Scientist: The starting design is a nanobody against a DUF3892 domain-containing protein from Chloroflexota.

Target: MGTKKLDGLVEAVRYGPDGDIVAVRMYERRGPTYSDSKIISREELVKRLKKGQTIVAGERKMYLASTFQVRFPIRLAGEKGREKLVTTQETPPPHDQLDGVPVF

Nanobody: EVQLVESGGGLVQAGGSLRLSCAASGSSYRINAMGWYRQAPGKQRVVVASIDSEGNTLYSNSVKGRFTISRDNAKNTVYLQMNSLKPEDTAVYYCWLILDDLRLYWGQGTQVTVSS

Predicted structure:
Amino acid sequence: MGTKKLDGLVEAVRYGPDGDIVAVRMYERRGPTYSDSKIISREELVKRLKKGQTIVAGERKMYLASTFQVRFPIRLAGEKGREKLVTTQETPPPHDQLDGVPVF
Amino acid sequence: EVQLVESGGGLVQAGGSLRLSCAASGSSYRINAMGWYRQAPGKQRVVVASIDSEGNTLYSNSVKGRFTISRDNAKNTVYLQMNSLKPEDTAVYYCWLILDDLRLYWGQGTQVTVSS
């Protein structure tokens, strides 16, 4: 049985012209609390996931005293060097696909 | 202090059904999101299904239409009804949950084996 606080929570995603993600807007864990949202590049997000960070999709609920609503985990799928950012897809899609994450 | 109790796994013939349960206890925080992932030998861990606190569900394409995730908030329990099972569904199934304190917990896993 494992436990640790989530490392990041992605609230929005931006896709580039080729269909892959160029950036996400996410909250980062800073010890017991979370940062303000930041823009994180695709490369940095992949690097964090490869390091074993736990990153989920979700949103901040400002009306509920800044609580977070978690939706689902974000993962890498596919072979090394050709990984795609996905939510639940078992087979890697042709491009990154974070279903259910708002675009900004 | 959080305890996850998984049950419902086993051996079943192709076309059969199993119902997995995962009950959580020992926390004063509400469960924010829950789900199941599975891992077959030599393969990556993949998310099978998730359900959030508002009842929104997400399924992997390989199980959509065959598996149904549900939760009973009063019992802090998540269920996975698995119908029309295929040998490709053979894996260790792990429940996971995230509490409102944003901690992720995952269980020890339960083996599901689908014979042809």
């Amino acid at each position: 049985m494992g436990t640790k606080k989530l490392d990041g929570l992605v609230e929005a995603v931006r896709y580039g012209p080729d269909g892959d993600i160029v950036a996400v807007r996410m909250y980062e864990r800073r010890g017991p609390t979370y940062s303000d949202s930041k823009i994180i590049s695709r490369e940095e997000l992949v690097k964090r996931l490869k390091k074993g960070q736990t990153i989920v999709a979700g949103e901040r609920k400002m009306y509920l005293a800044s609580t977070f609503q978690v939706r689902f985990p974000i993962r890498l799928a596919g072979e090394k060097g050709r990984e795609k950012l996905v939510t639940t897809q078992e087979t890697p899609p042709p491009h990154d696909q974070l279903d259910g994450v708002p675009v900004f | 202090e959080v305890q996850l109790v998984e049950s419902g796994g086993g051996l079943v013939q192709a076309g059969g059904s199993l119902r997995l349960s995962c009950a959580a206890s020992g926390s004063s925080y509400r469960i924010n999101a829950m789900g199941w992932y599975r891992q077959a030998p030599g393969k990556q861990r993949v998310v099978v299904a998730s359900i959030d606190s508002e009842g929104n569900t997400l399924y992997s394409n390989s199980v959509k239409g065959r598996f149904t995730i549900s939760r009973d908030n009063a019992k802090n329990t998540v269920y996975l009804q698995m119908n029309s099972l295929k040998p490709e569904d053979t894996a260790v199934y792990y429940c996971w949950l995230i509490l409102d304190d944003l901690r992720l917990y995952w269980g020890q896993g339960t083996q599901v084996t689908v014979s042809s």

How does it sit?

Colleague: With both chains numbered sequentially, CDR1 and CDR2 meet the target strand from Phe68 to Pro73. CDR3 runs along the target's N-terminus, pairing backbones with Lys4 and Leu6, while the framework reaches the target's Thr88 and Glu90. All structures and effects on binding here are a model's predictions, presumably reasonable guesses but not measurements.

Scientist: What do the replacements N32G and L104I do?

Colleague: Predicted binding is much weaker, with no reliable pose. In CDR1, Asn32 hydrogen bonds to the target's Gln69 and the backbone of Phe68 and Val70, which glycine has no side chain to do. CDR3's Leu104 pairs backbones with target Lys4. Either replacement could be responsible.

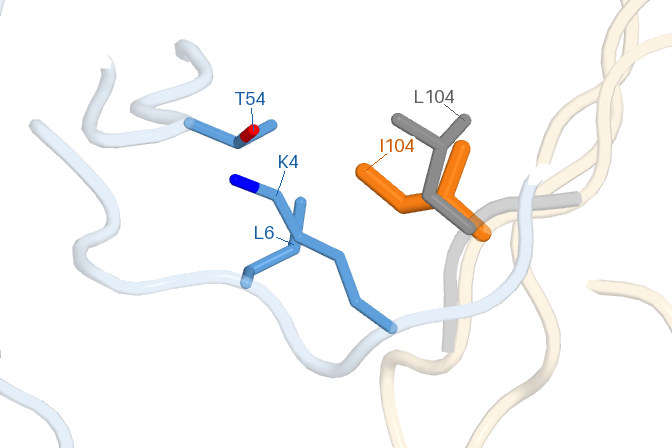
L104I near target Lys4, Leu6 and Thr54, with the old side chain gray, the new one orange and target residues blue. Each close-up shows one of several predicted models, with close polar atoms joined by dashes; the text goes by what most predictions agree on, which may be fewer bonds.

Scientist: And E54H, D101S, L102I and L104I?

Colleague: The predicted effect is strongly negative, and the placement becomes uncertain. Histidine forfeits CDR2 Glu54's salt bridges to target Lys61 and Arg71. In CDR3, Asp101 makes little contact, but Leu102 rests against the target's Leu6, Tyr34 and Phe68, where isoleucine's earlier branching may fit poorly.

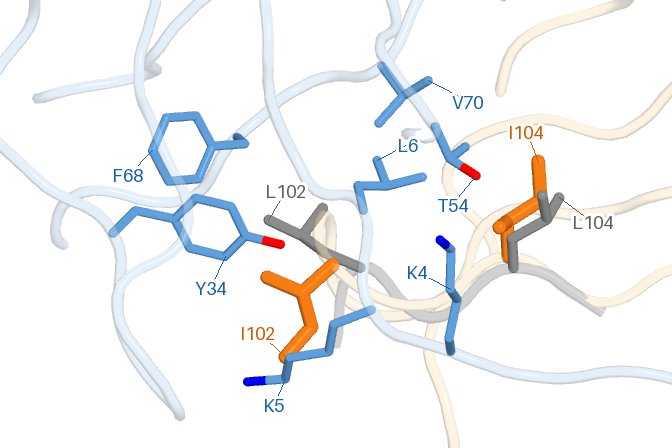
L102I and L104I laid onto the earlier pose, near target Lys4, Leu6, Tyr34 and Phe68.

Scientist: What about S50N with Y105F?

Colleague: Predicted binding is essentially unchanged. CDR2's Asn50 lies against target Phe72, which serine only grazes. CDR3's Phe105 contacts target Thr3 as tyrosine does, so the hydroxyl seems dispensable. The starting design remains the running best.

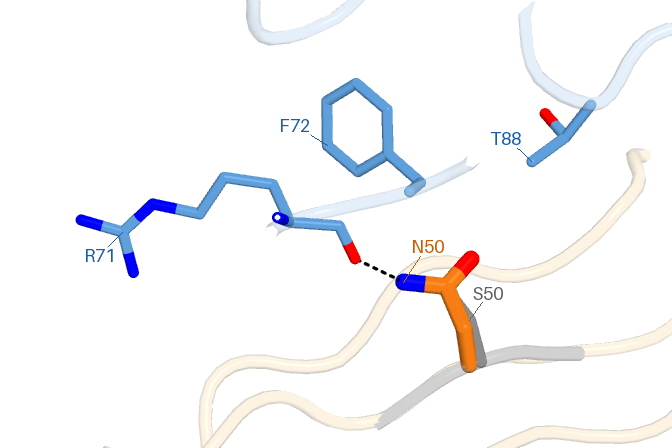
S50N beside target Arg71, Phe72 and Thr88.

Scientist: How does the mutant with N32G, S50T, D101N and L102Q fare?

Colleague: It is predicted to destabilize the complex greatly, leaving no dependable pose. The binder's Ser50 and Asp101 have little contact to lose. Likelier causes are removing Asn32's hydrogen bonds and putting polar glutamine in Leu102's hydrophobic setting.

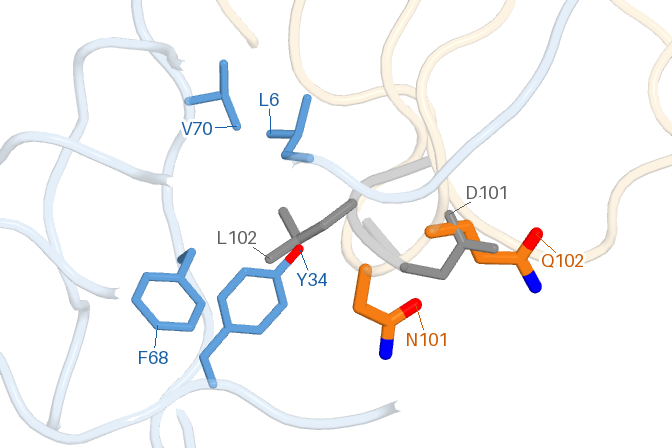
L102Q and D101N laid onto the earlier pose, near target Leu6, Tyr34 and Phe68.

Scientist: Suppose we take A33M and E54Y.

Colleague: Predicted binding is far weaker, and no clear pose emerges. CDR1's Ala33 sits against target Val70, perhaps without room for methionine. Tyrosine also gives up the salt bridges of the binder's Glu54, so the cause is ambiguous.

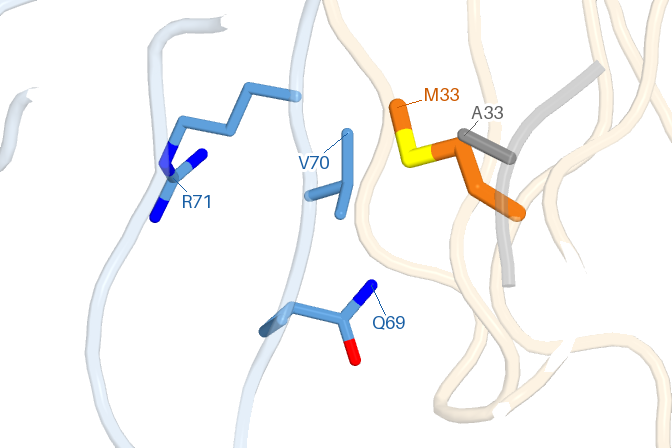
A33M beside target Gln69, Val70 and Arg71.

Scientist: And N32M, E54Y, Y59S and I98V together?

Colleague: The predicted effect is positive, and this becomes the running best. The binder's Met32 trades hydrogen bonds for packing along target Phe68 to Val70. Its Tyr54 lies against target Gln69 and Arg71 and hydrogen bonds to Glu59, which the old glutamate probably repelled. The binder's Ser59 loses a backbone bond to target Thr88, and Val98 keeps target Val70 but releases Leu6. No single replacement earns the credit, though tolerance of E54Y here casts suspicion on A33M.

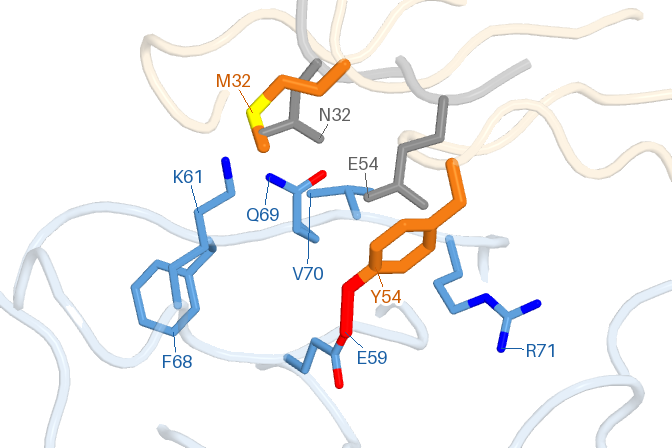
N32M and E54Y among target Glu59, Lys61 and Phe68 to Arg71.

Scientist: From there, what do S53I, Y54D, W96M and R103N do?

Colleague: They are predicted to destabilize the complex severely, with no trustworthy pose. Isoleucine lacks the hydroxyl of CDR2's Ser53, which bonds to target Gln69, and aspartate returns negative charge near target Glu59. CDR3 also gives up Trp96's ring against target Pro73 and Arg103's reach along target Thr3 to Lys5. Any of these could matter.

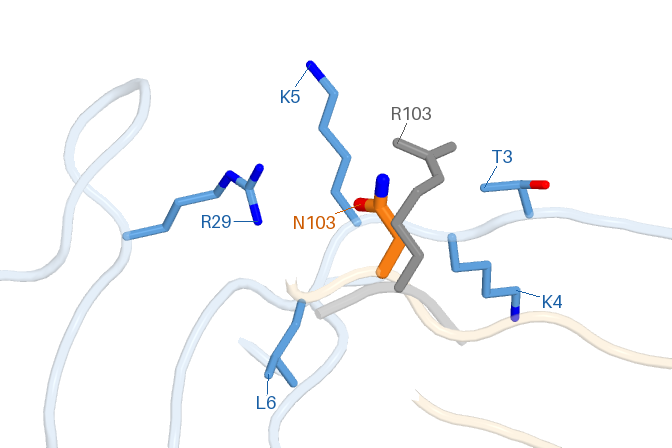
R103N near target Thr3, Lys4 and Lys5.

Scientist: What about N56R alone?

Colleague: Predicted binding is stronger, so this mutant is the new running best. CDR2's Asn56 hardly reaches the target, whereas arginine lies against target Arg71. Arginines can stack their flat ends despite sharing a charge, and nearby target Glu59 may offset the repulsion.

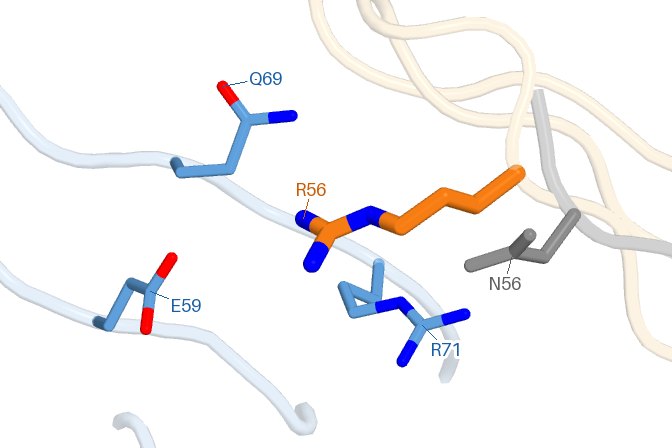
N56R with target Glu59, Gln69 and Arg71.

Scientist: Then A33F, L58T, S59Q and Y105H?

Colleague: The predicted effect is very negative. The binder's Phe33 contacts target Arg71 to Pro73 instead of Val70, and its Arg56 and Trp96 lose their packing, which suggests crowding. In CDR2, Thr58 falls short of target Asp99 and Gln59 finds no lasting partner. The binder's His105 bonds to target Thr3 but leaves Met1.

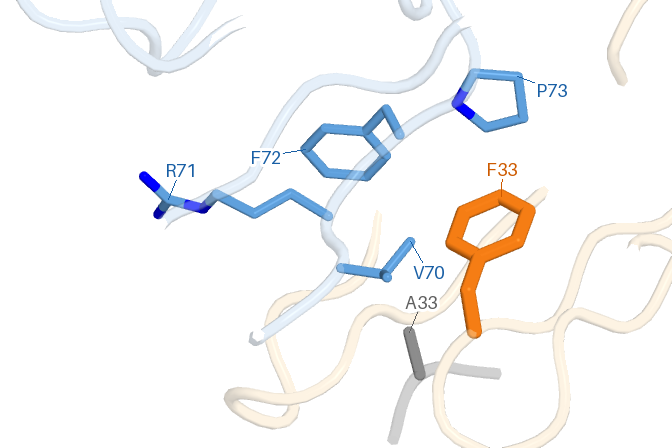
A33F beside target Val70 to Pro73.

Scientist: How about R56D with L58R?

Colleague: Predicted binding is much weaker. The binder's Asp56 forms a salt bridge with target Arg71, and its Arg58 keeps leucine's contacts while bonding to the backbone of target Asp99. These apparent gains don't explain the result, though losing the arginine packing at 56 may contribute.

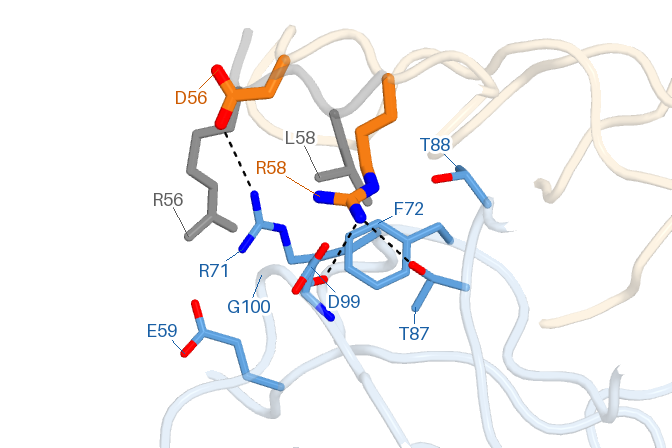
L58R and R56D near target Glu59, Arg71, Phe72, Thr88 and Asp99.

Scientist: And D52W with L102F?

Colleague: The pair is predicted to destabilize the complex sharply, and the pose is unresolved. Tryptophan cannot reproduce the salt bridge from CDR2's Asp52 to target Arg71, and phenylalanine may be too bulky where the binder's Leu102 meets target Leu6, Tyr34 and Phe68.

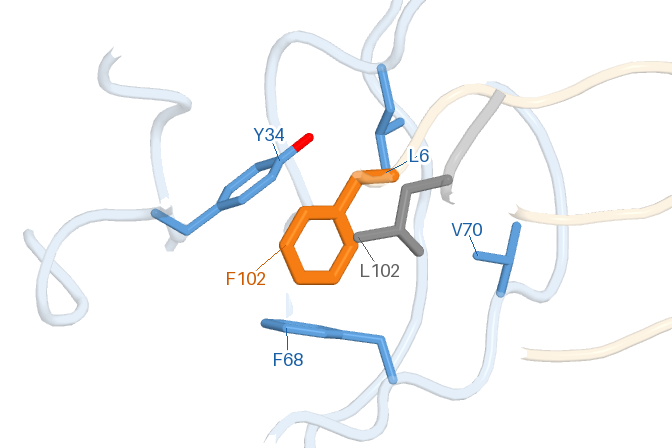
L102F among target Leu6, Tyr34, Phe68 and Val70.

Scientist: What happens with L104G and Y105T?

Colleague: The predicted effect is large and negative. CDR3's Gly104 still pairs with target Lys4 but loses Thr3 and Thr54. The binder's Thr105 bonds to target Gly2, yet neighboring Trp106 loses its hold on Gly2 and Thr3. Flexible glycine may loosen this strand pairing.

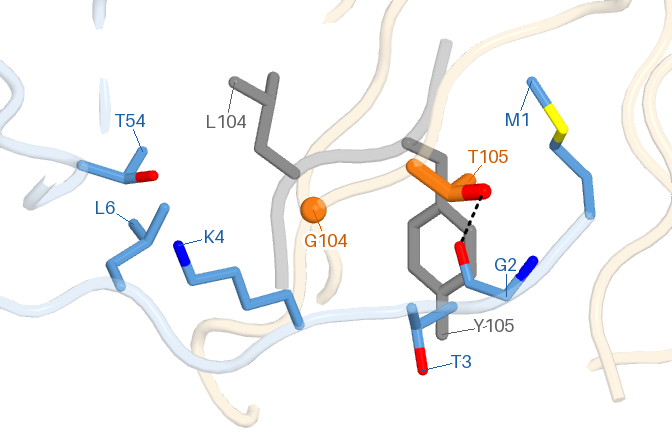
L104G and Y105T near target Met1 to Lys4 and Thr54.

Scientist: What of V98I and L104K?

Colleague: Predicted binding is weaker. CDR3's Ile98 regains target Leu6, Lys104 keeps leucine's contacts, and only the binder's Met32 slips from target Gln69. That explains little, though added positive charge near target Lys4 might be unfavorable.

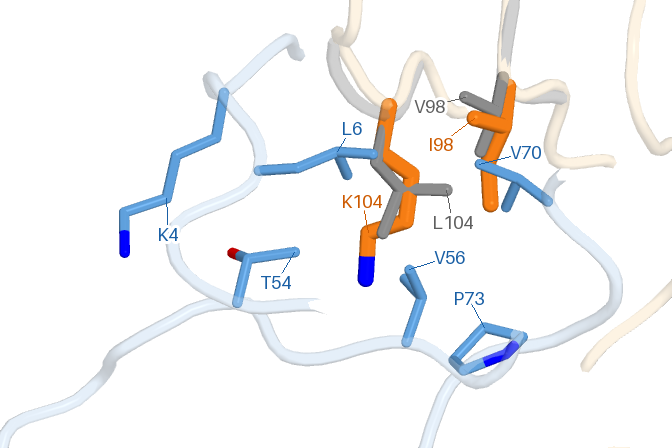
L104K and V98I near target Lys4, Leu6, Thr54 and Val70.

Scientist: And M32N with R103Y?

Colleague: This mutant is predicted to stabilize the complex and becomes the running best. The binder's Asn32 recovers its hydrogen bonds to target Phe68, Gln69 and Val70. CDR3's Tyr103 loses Thr3 and Lys4 on the target but lies against Lys5 without arginine's like charge. Either could help, even though the binder's Leu102 leaves its hydrophobic patch.

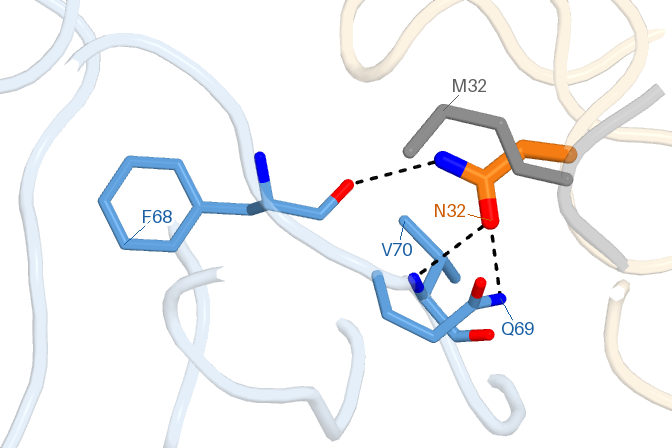
M32N beside target Phe68, Gln69 and Val70.

Scientist: What does D101L do by itself?

Colleague: It makes predicted binding far weaker. In the running best, CDR3's Asp101 rests against target Tyr34 and Phe68 and hydrogen bonds to Phe68's backbone. Leucine loses that bond and the Tyr34 packing, and the binder's Asn32 loses contacts too. The aspartate apparently serves as a polar anchor.

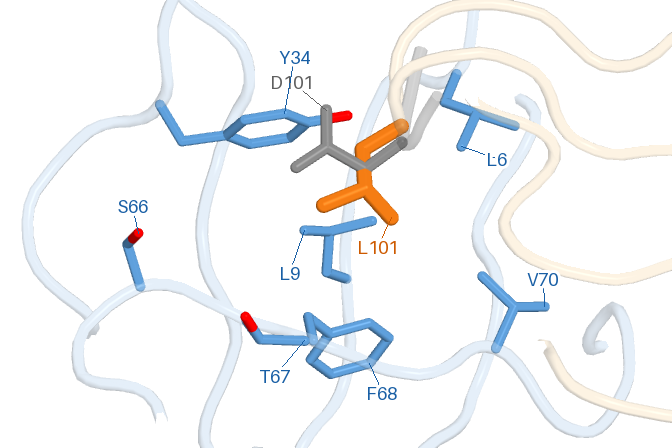
D101L near target Tyr34, Ser66, Thr67 and Phe68.

Scientist: And Y105W?

Colleague: The predicted effect is about neutral, so the running best stays. Tyrosine in this CDR3 position contacts target Thr3; tryptophan adds a hydrogen bond there and reaches Met1. A chain end may be too mobile to reward those contacts.

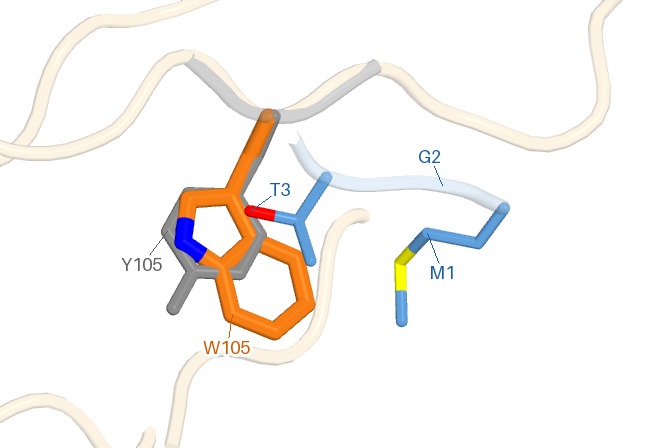
Y105W beside target Met1, Gly2 and Thr3.

Scientist: How does D52H fare?

Colleague: It is predicted to destabilize the complex greatly. CDR2's His52 bonds to the backbone of target Phe68 but loses aspartate's salt bridge to Arg71, while the binder's Asn32 loses its bonds to target Phe68 and Gln69. Histidine seems both to remove a useful charge and to displace that asparagine.

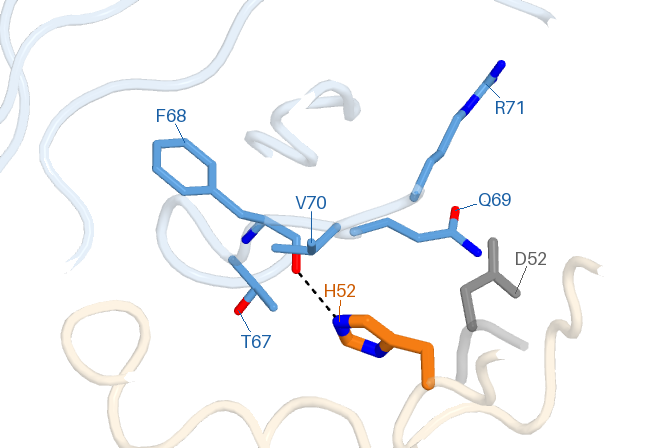
D52H beside target Thr67 to Arg71.

Scientist: Which design is best overall?

Colleague: The one carrying E54Y, N56R, Y59S, I98V and R103Y, with Asn32 restored. Its predicted binding is much stronger than the starting design's, and its interface is confidently modelled.

Final nanobody: EVQLVESGGGLVQAGGSLRLSCAASGSSYRINAMGWYRQAPGKQRVVVASIDSYGRTLSSNSVKGRFTISRDNAKNTVYLQMNSLKPEDTAVYYCWLVLDDLYLYWGQGTQVTVSS

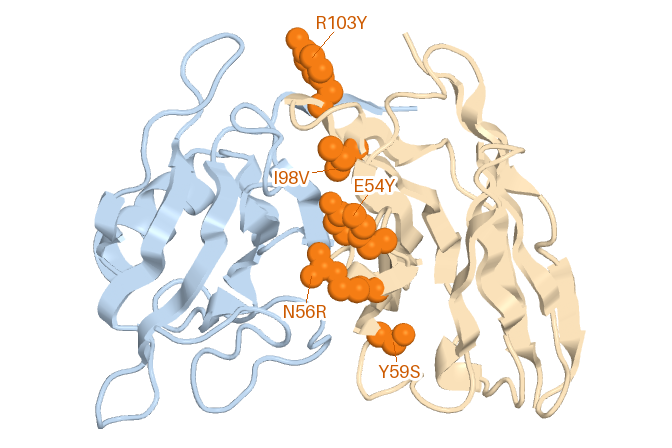
The final complex, target pale blue and binder pale orange, with side chains that differ from the start as orange spheres.

Scientist: So what does this target want from a binder?

Colleague: Along its strand from Phe68 to Pro73, the predictions favor binder Asn32 and Asp101 for hydrogen bonds, Asp52 for a salt bridge to target Arg71, and Arg56 to pack against that arginine and pair with target Glu59. Single replacements support the last three directly. Less firmly, they favor a small binder residue at 33, tyrosine at 54, and hydrophobic Leu58, Trp96 and Val98, though methionine at 32 is tolerated.

Along the target's N-terminus, they favor CDR3 backbone pairing through Leu102 and Leu104, with tyrosine at 103 and an aromatic at 105, whether tyrosine, phenylalanine or tryptophan. They disfavor replacing either aspartate and, judging from combined replacements, glycine at 32, bulk at 33, or disturbing leucines 102 and 104. An extra hydrogen bond or salt bridge does not by itself ensure stronger predicted binding.